The target is a helix-turn-helix domain containing protein from Planococcaceae: MNYFLFEADDHDLNLIFSEEELEVFRELWSENISVRGIAEKMSRKTSEVALLVFDHAERGLIKQRDRSLHRL

The starting binder is a nanobody: EVQLVESGGGLVQPGGSLTLSCAASGFTISGSVMAWYRQAPGKKRELVAYIFQEILPSYMKSVKGRFTISRDNAKNSVYLQMNSLRAEDTAVYYCAALNLLNVEKYWGQGTLVTVSS

Modelled complex:
Amino acid sequence: MNYFLFEADDHDLNLIFSEEELEVFRELWSENISVRGIAEKMSRKTSEVALLVFDHAERGLIKQRDRSLHRL
Amino acid sequence: EVQLVESGGGLVQPGGSLTLSCAASGFTISGSVMAWYRQAPGKKRELVAYIFQEILPSYMKSVKGRFTISRDNAKNSVYLQMNSLRAEDTAVYYCAALNLLNVEKYWGQGTLVTVSS
Repeated sequence: MNYFLFEADDHDLNLIFSEEELEVFRELWSENISVRGIAEKMSRKTSEVALLVFDHAERGLIKQRDRSLHRL
Repeated sequence: EVQLVESGGGLVQPGGSLTLSCAASGFTISGSVMAWYRQAPGKKRELVAYIFQEILPSYMKSVKGRFTISRDNAKNSVYLQMNSLRAEDTAVYYCAALNLLNVEKYWGQGTLVTVSS
């Protein structure tokens, strides 16, 4: 099943994610991997992952990271 | 010490224009998703427009073609140009920033836009 990120008629981005991609994204997010690092691991543009983060945060689907614990 | 300060709201007649400004301090806007939200009386706050880096901005359907979000990294500021204003655009408009490291959201105090005859 594909997840459609926003109405993207005016964008040059691939904003369609498979369920498998979303599972990978959530795992990497929980491991405090940077947006750039997530994009690299998923073979996606940084902007595509940044918009995925924004969408999931707006929907309450991901949690805020604890920066103090993961900076070590 | 992160601060977003909106300005430019006011009373305007239907069909008129306003430019909202949002000055950011305590962080650099280039690394964040910058957005405008609005909240009309008795309604939920809703996303109006957002911009990230050099990608095209995104807009809610009812404002597309009338509103333009832009940013000036040198001034650390975000703008919303609002044209062809309608009574339904009456709301408190909020500037917001999403920190992509930890999904922290920062909000401005809001600026009131009233569209009325």

The target site combines a hydrophobic, helical surface (Trp29, Val35, Ala50, Leu51, Val53, Phe54) with charged residues, including Glu58 on a helix and Asp9, Asp10, Arg65 and Arg67 in loops. All substitutions are in the nanobody, whose binding loops are CDR1 to CDR3, and numbering is sequential along each chain. Every structure and outcome here is computed rather than measured.

What does serine 58 to tyrosine do in CDR2, given a starting design with no reliable placement on the target?

Result: Predicted binding is essentially unchanged. The larger side chain leaves the placement just as uncertain.

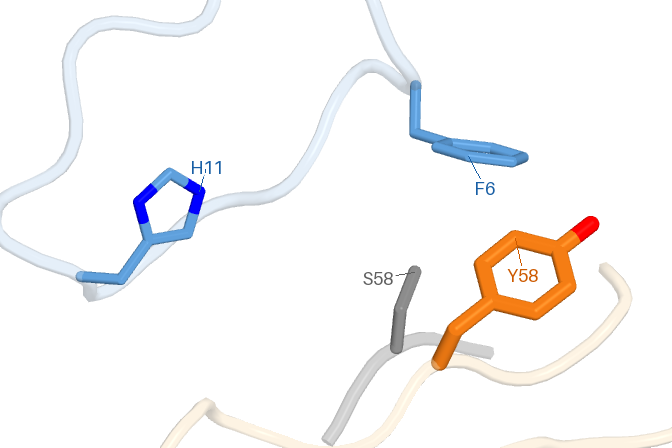
Serine 58 to tyrosine near target Phe6 and His11, with the old side chain gray, the new one orange and target residues blue. Here and below, any dashes link polar atoms that lie close in one sampled model; the description keeps to bonds found in a majority of the models.

What about leucine 98 to valine, in CDR3 of the same unplaced design?

Result: Expected affinity stays about level, and there is still no dependable pose to interpret.

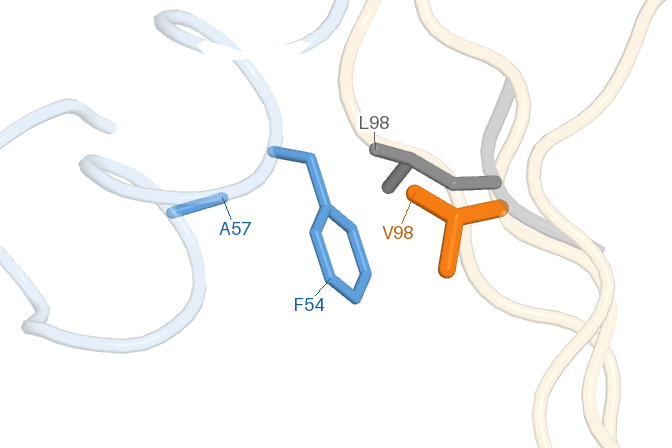
Leucine 98 to valine, with target Phe54 and Ala57.

How does the starting design respond to valine 103 to alanine, also in CDR3?

Result: Predicted binding is much stronger, and this mutant becomes the baseline. A defined pose emerges, with Ala103 against target Trp29. The smaller side chain may let the loop settle where valine would crowd it.

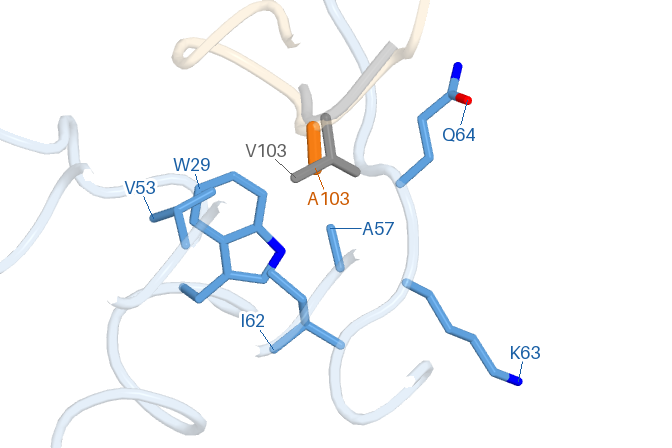
Valine 103 to alanine, with target Trp29, Val53, Ala57, Ile62, Lys63 and Gln64.

In CDR3, Glu104 touches target Gln64 and forms a salt bridge with target Arg67. What follows from glutamate 104 to proline?

Result: The substitution is expected to reduce affinity sharply, and the pose becomes uncertain. Proline restricts the backbone and lacks an amide hydrogen, which could distort the loop.

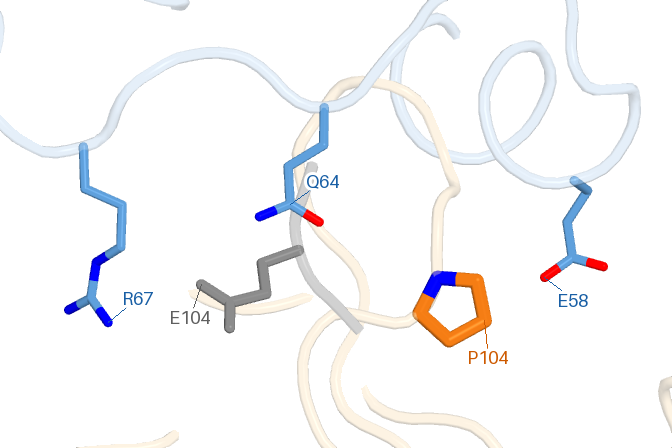
Glutamate 104 to proline, laid onto the earlier pose, with target Glu58, Gln64 and Arg67.

The backbone of CDR3's Leu101 hydrogen-bonds to target Arg65. Does leucine 101 to isoleucine matter?

Result: Predicted binding hardly moves, so leucine stays. Isoleucine preserves the bond, which needs no particular side chain, and adds contact with target Arg67 to no evident benefit.

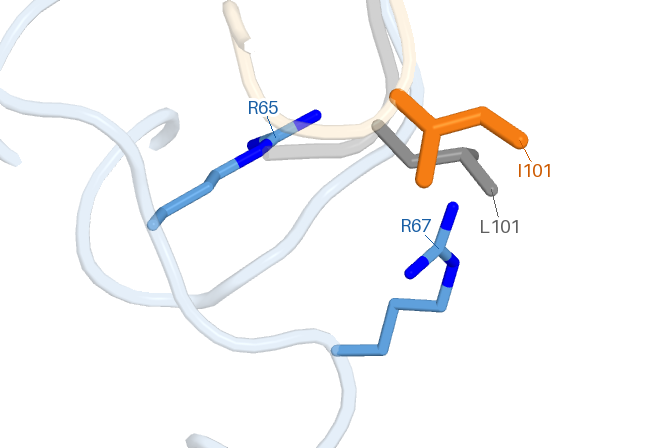
Leucine 101 to isoleucine, with target Arg65 and Arg67.

What if glutamate 104 to arginine reverses the charge beside target Gln64 and Arg67?

Result: Affinity is expected to remain similar, and the baseline stands. Arg104 still touches target Gln64 but loses the salt bridge, suggesting that this pairing contributes little.

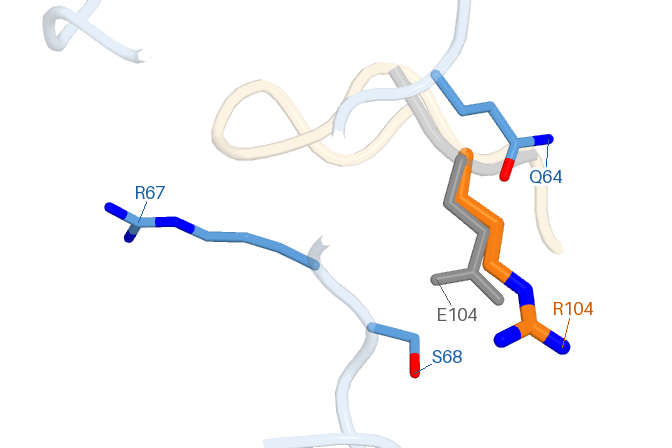
Glutamate 104 to arginine, with target Gln64, Arg67 and Ser68.

Val33 in CDR1 touches target Phe54, while Ile55 in CDR2 meets target Leu13, Ser47 and Leu51. Asn102 in CDR3 lies against target Arg65 and Arg67, bonding backbone to backbone with the former. What comes of combining valine 33 to isoleucine, isoleucine 55 to glycine and asparagine 102 to isoleucine?

Result: Predicted binding is far weaker, with no reliable pose. Stripping away the hydrophobic side chain at 55 is a plausible cause, but this mutant cannot separate the substitutions.

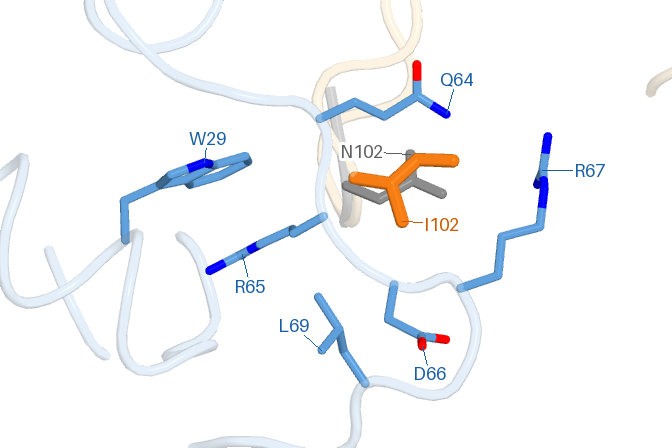
Asparagine 102 to isoleucine, with target Trp29, Gln64, Arg65, Asp66, Arg67 and Leu69.

Phe52 in CDR2 rests on target Ser47 and Ala50. How does phenylalanine 52 to tyrosine fare?

Result: Expected affinity is about the same, and phenylalanine stays. Tyrosine meets the same residues, so its hydroxyl appears to add little.

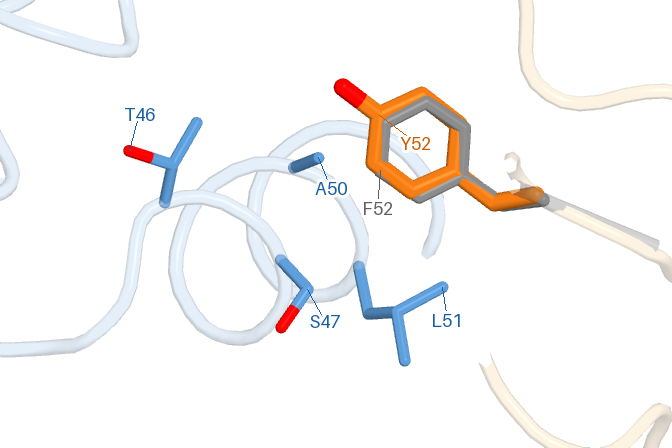
Phenylalanine 52 to tyrosine, with target Thr46, Ser47, Ala50 and Leu51.

What does glutamate 104 to serine do, shortening the side chain that reaches target Gln64 and Arg67?

Result: Predicted binding holds steady, leaving the baseline in place. Ser104 keeps contact with target Gln64, and binder Leu56 gains one with target His11. Again the salt bridge looks dispensable.

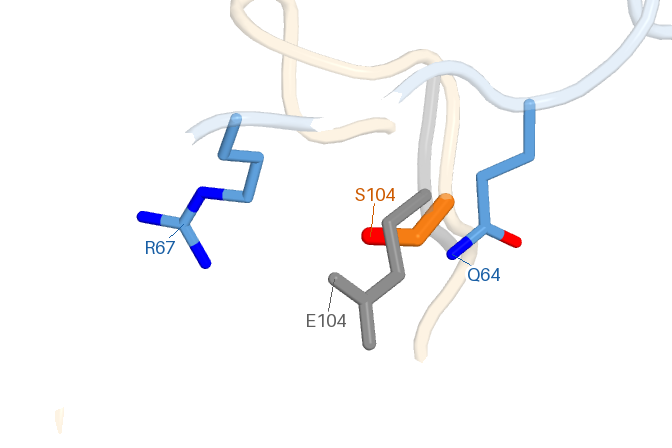
Glutamate 104 to serine, with target Gln64 and Arg67.

What about valine 33 to tyrosine, isoleucine 55 to histidine and glutamate 104 to tyrosine together? On the target, the first position touches Phe54, the second Leu13, Ser47 and Leu51, and the third Gln64 and Arg67.

Result: The combination is expected to reduce affinity greatly, and the nanobody has no settled position. Bulky, partly polar rings may fit the hydrophobic surface poorly, though no single substitution can be blamed.

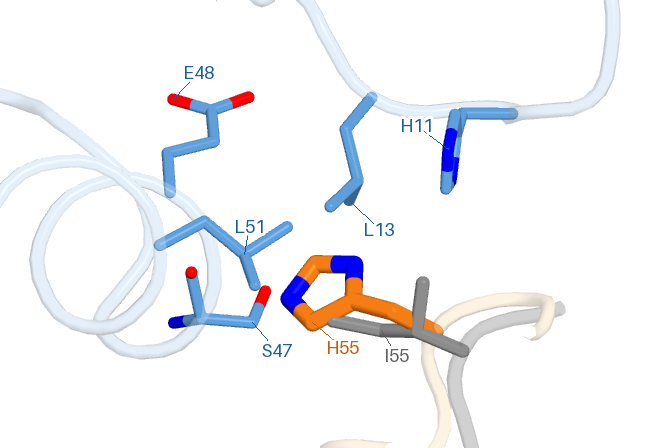
Isoleucine 55 to histidine, laid onto the earlier pose, with target His11, Leu13, Ser47, Glu48 and Leu51.

Asn99 in CDR3 makes no consistent contact with the target. What is the effect of asparagine 99 to proline?

Result: Predicted binding is much weaker, and the pose loses definition. Direct contacts do not explain this; proline may disrupt the loop shape that positions neighboring residues.

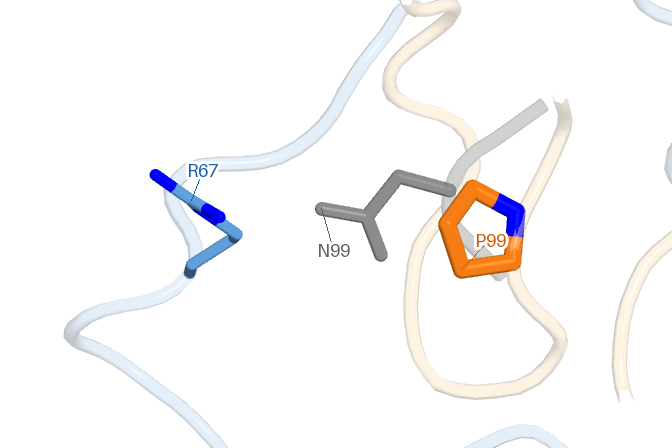
Asparagine 99 to proline, with target Arg67.

In the baseline, Leu98 sits against target Val53 and Phe54. How does leucine 98 to aspartate compare?

Result: It is expected to reduce affinity steeply, with no trustworthy pose remaining. Burying a charge against these hydrophobic residues probably carries a heavy cost.

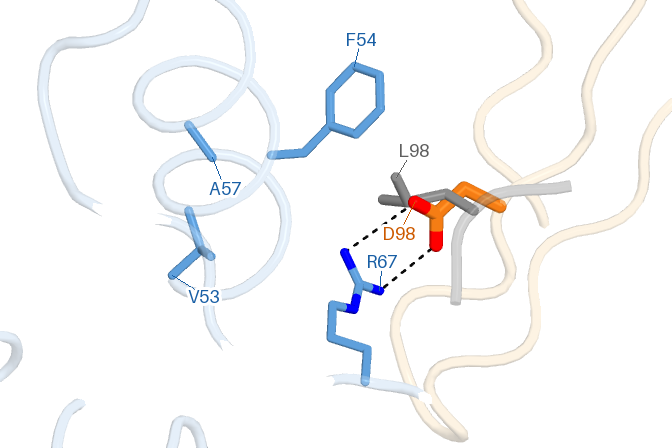
Leucine 98 to aspartate, with target Val53, Phe54, Ala57 and Arg67.

In CDR2, Tyr50 contacts target Phe6, Leu51 and Phe54, and Leu56 grazes target Asp10. CDR3's Lys105 forms a salt bridge with target Glu58. What happens with tyrosine 50 to phenylalanine, leucine 56 to phenylalanine and lysine 105 to glycine?

Result: Far weaker binding is predicted, without a clear placement. The missing hydroxyl, the added bulk, or the lost charge and looser backbone could each contribute.

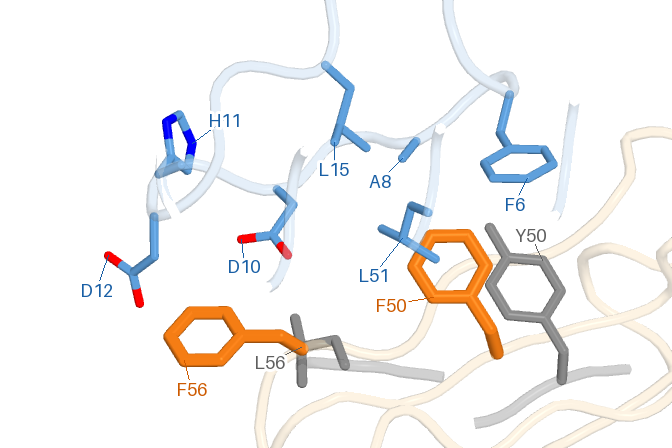
Tyrosine 50 and leucine 56 to phenylalanine, with target Phe6, Ala8, Asp10, His11, Asp12, Leu15 and Leu51.

And leucine 56 to isoleucine alone, at that glancing contact with target Asp10?

Result: This is expected to enhance affinity, and the mutant becomes the baseline. Ile56 just brushes target Ala8. Binder Ala35 gains contact with target Phe54, while binder Tyr50 and Ile55 lose target Phe6 and Ser47, respectively. The contacts offer no clear explanation, though the interface may settle differently.

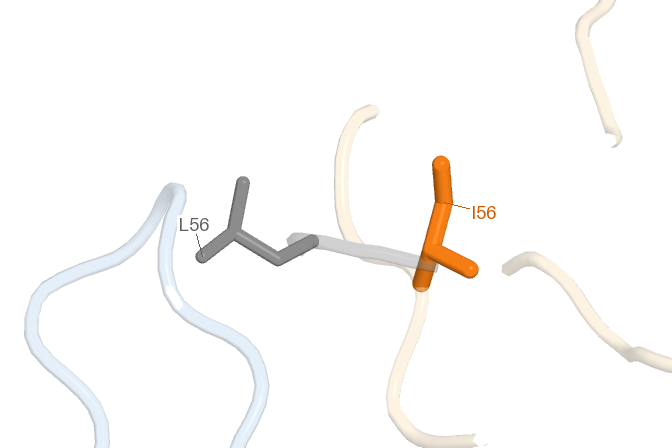
Leucine 56 to isoleucine, with the old binder laid onto the new pose.

Binder Val33 touches target Phe54. Binder Leu101 and Asn102 hydrogen-bond through their backbones to target Arg65, with Asn102 also lying against it and target Arg67. What do valine 33 to isoleucine, leucine 101 to glutamate and asparagine 102 to valine do together?

Result: Predicted binding is stronger, and all three enter the baseline. Ile33 reaches target Leu51 as well as Phe54. Glu101 adds a salt bridge with target Arg65, touches target Ser34, Val35 and His70, and hydrogen-bonds to that valine's backbone. Both backbone bonds to target Arg65 persist, and Val102 rests on target Arg67.

The pose shifts too: binder Tyr50 regains target Phe6, binder Ile56 meets target Asp10, and framework Lys64 pairs with target Asp9, while binder Ala35 leaves target Phe54. Charge pairing and fuller packing may both help, but the credit cannot be divided. Ile33 is evidently tolerated in this setting, despite appearing in an earlier losing combination.

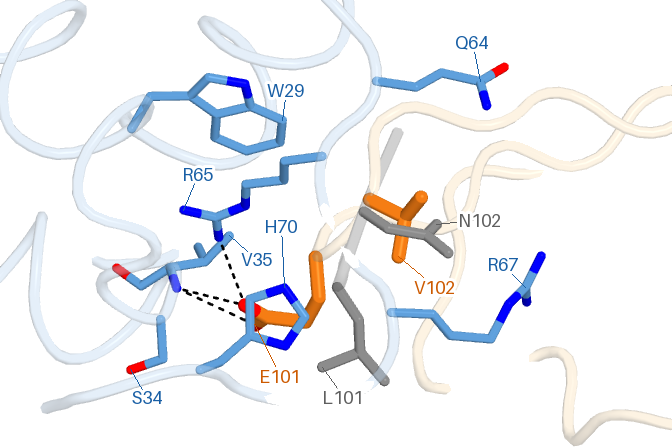
Leucine 101 to glutamate and asparagine 102 to valine, with target Trp29, Ser34, Val35, Gln64, Arg65, Arg67 and His70.

Leu100 in CDR3 covers target Ala50 and Val53. What does leucine 100 to proline change?

Result: Little change in affinity is expected, and leucine stays. Pro100 touches only target Ala50, while binder Tyr50 and Leu98 lose target Leu51 and Val53, respectively. The loop apparently accommodates this nonpolar ring here.

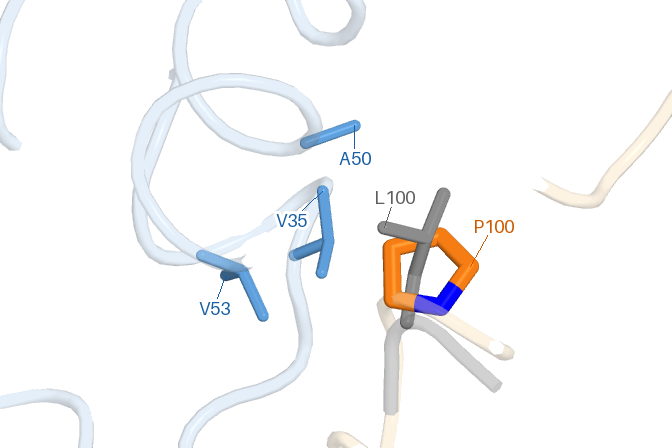
Leucine 100 to proline, with target Val35, Ala50 and Val53.

How does leucine 100 to serine fare against the same target pair, Ala50 and Val53?

Result: Predicted binding is weaker, although serine touches both. Binder Phe52 gains target Leu51 and binder Val102 settles against target Arg65, but binder Leu98 loses target Val53 and binder Lys64 loses its salt bridge. Since proline is tolerated, nonpolar character probably matters more here than length.

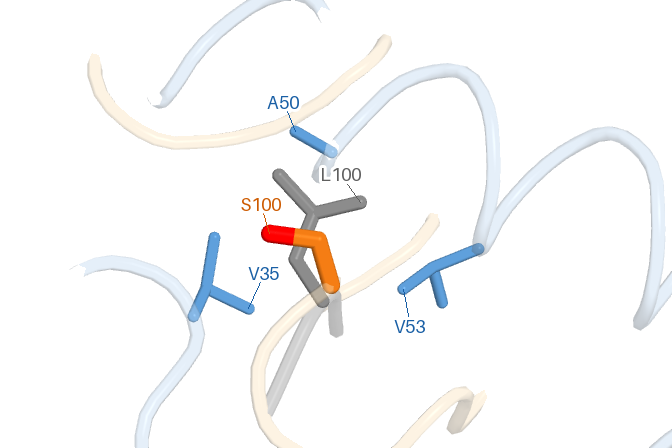
Leucine 100 to serine, with target Val35, Ala50 and Val53.

The best design overall carries valine 33 to isoleucine, leucine 56 to isoleucine, leucine 101 to glutamate, asparagine 102 to valine and valine 103 to alanine. Its predicted binding is far stronger than the starting design's, with moderate confidence in the modelled interface.

Its sequence is: EVQLVESGGGLVQPGGSLTLSCAASGFTISGSIMAWYRQAPGKKRELVAYIFQEIIPSYMKSVKGRFTISRDNAKNSVYLQMNSLRAEDTAVYYCAALNLEVAEKYWGQGTLVTVSS

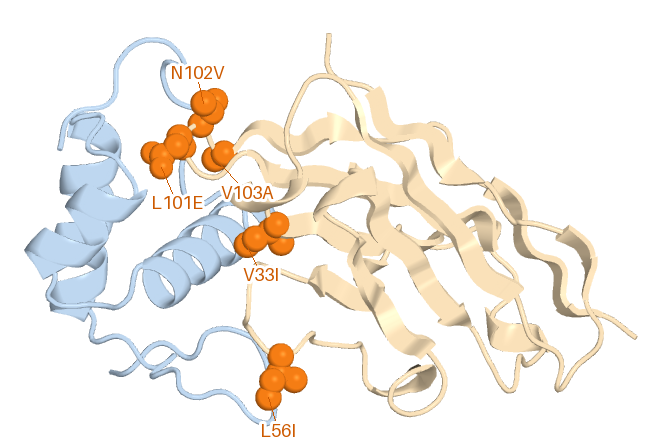
The final complex, with the target pale blue, the binder pale orange and side chains that differ from the start as orange spheres.

What does this target want from a binder? The predictions favor a small side chain at binder position 103 against target Trp29, where alanine gives the largest gain. They also favor nonpolar or aromatic residues at 33, 50, 52, 55, 98 and 100, covering the target helix from Ser47 to Phe54, and isoleucine over leucine at 56.

Around that core, the favored design bonds to target Arg65 through the backbone at 101 and 102 and offers it glutamate at 101, though that substitution is tested only in combination. Binder Tyr37 and Lys105 engage target Glu58, while position 104 accepts glutamate, arginine or serine.

The predictions argue against aspartate at 98, serine at 100, and proline at 99 or 104. Glycine or histidine at 55 and glycine at 105 also call for caution, although each appears only alongside other substitutions.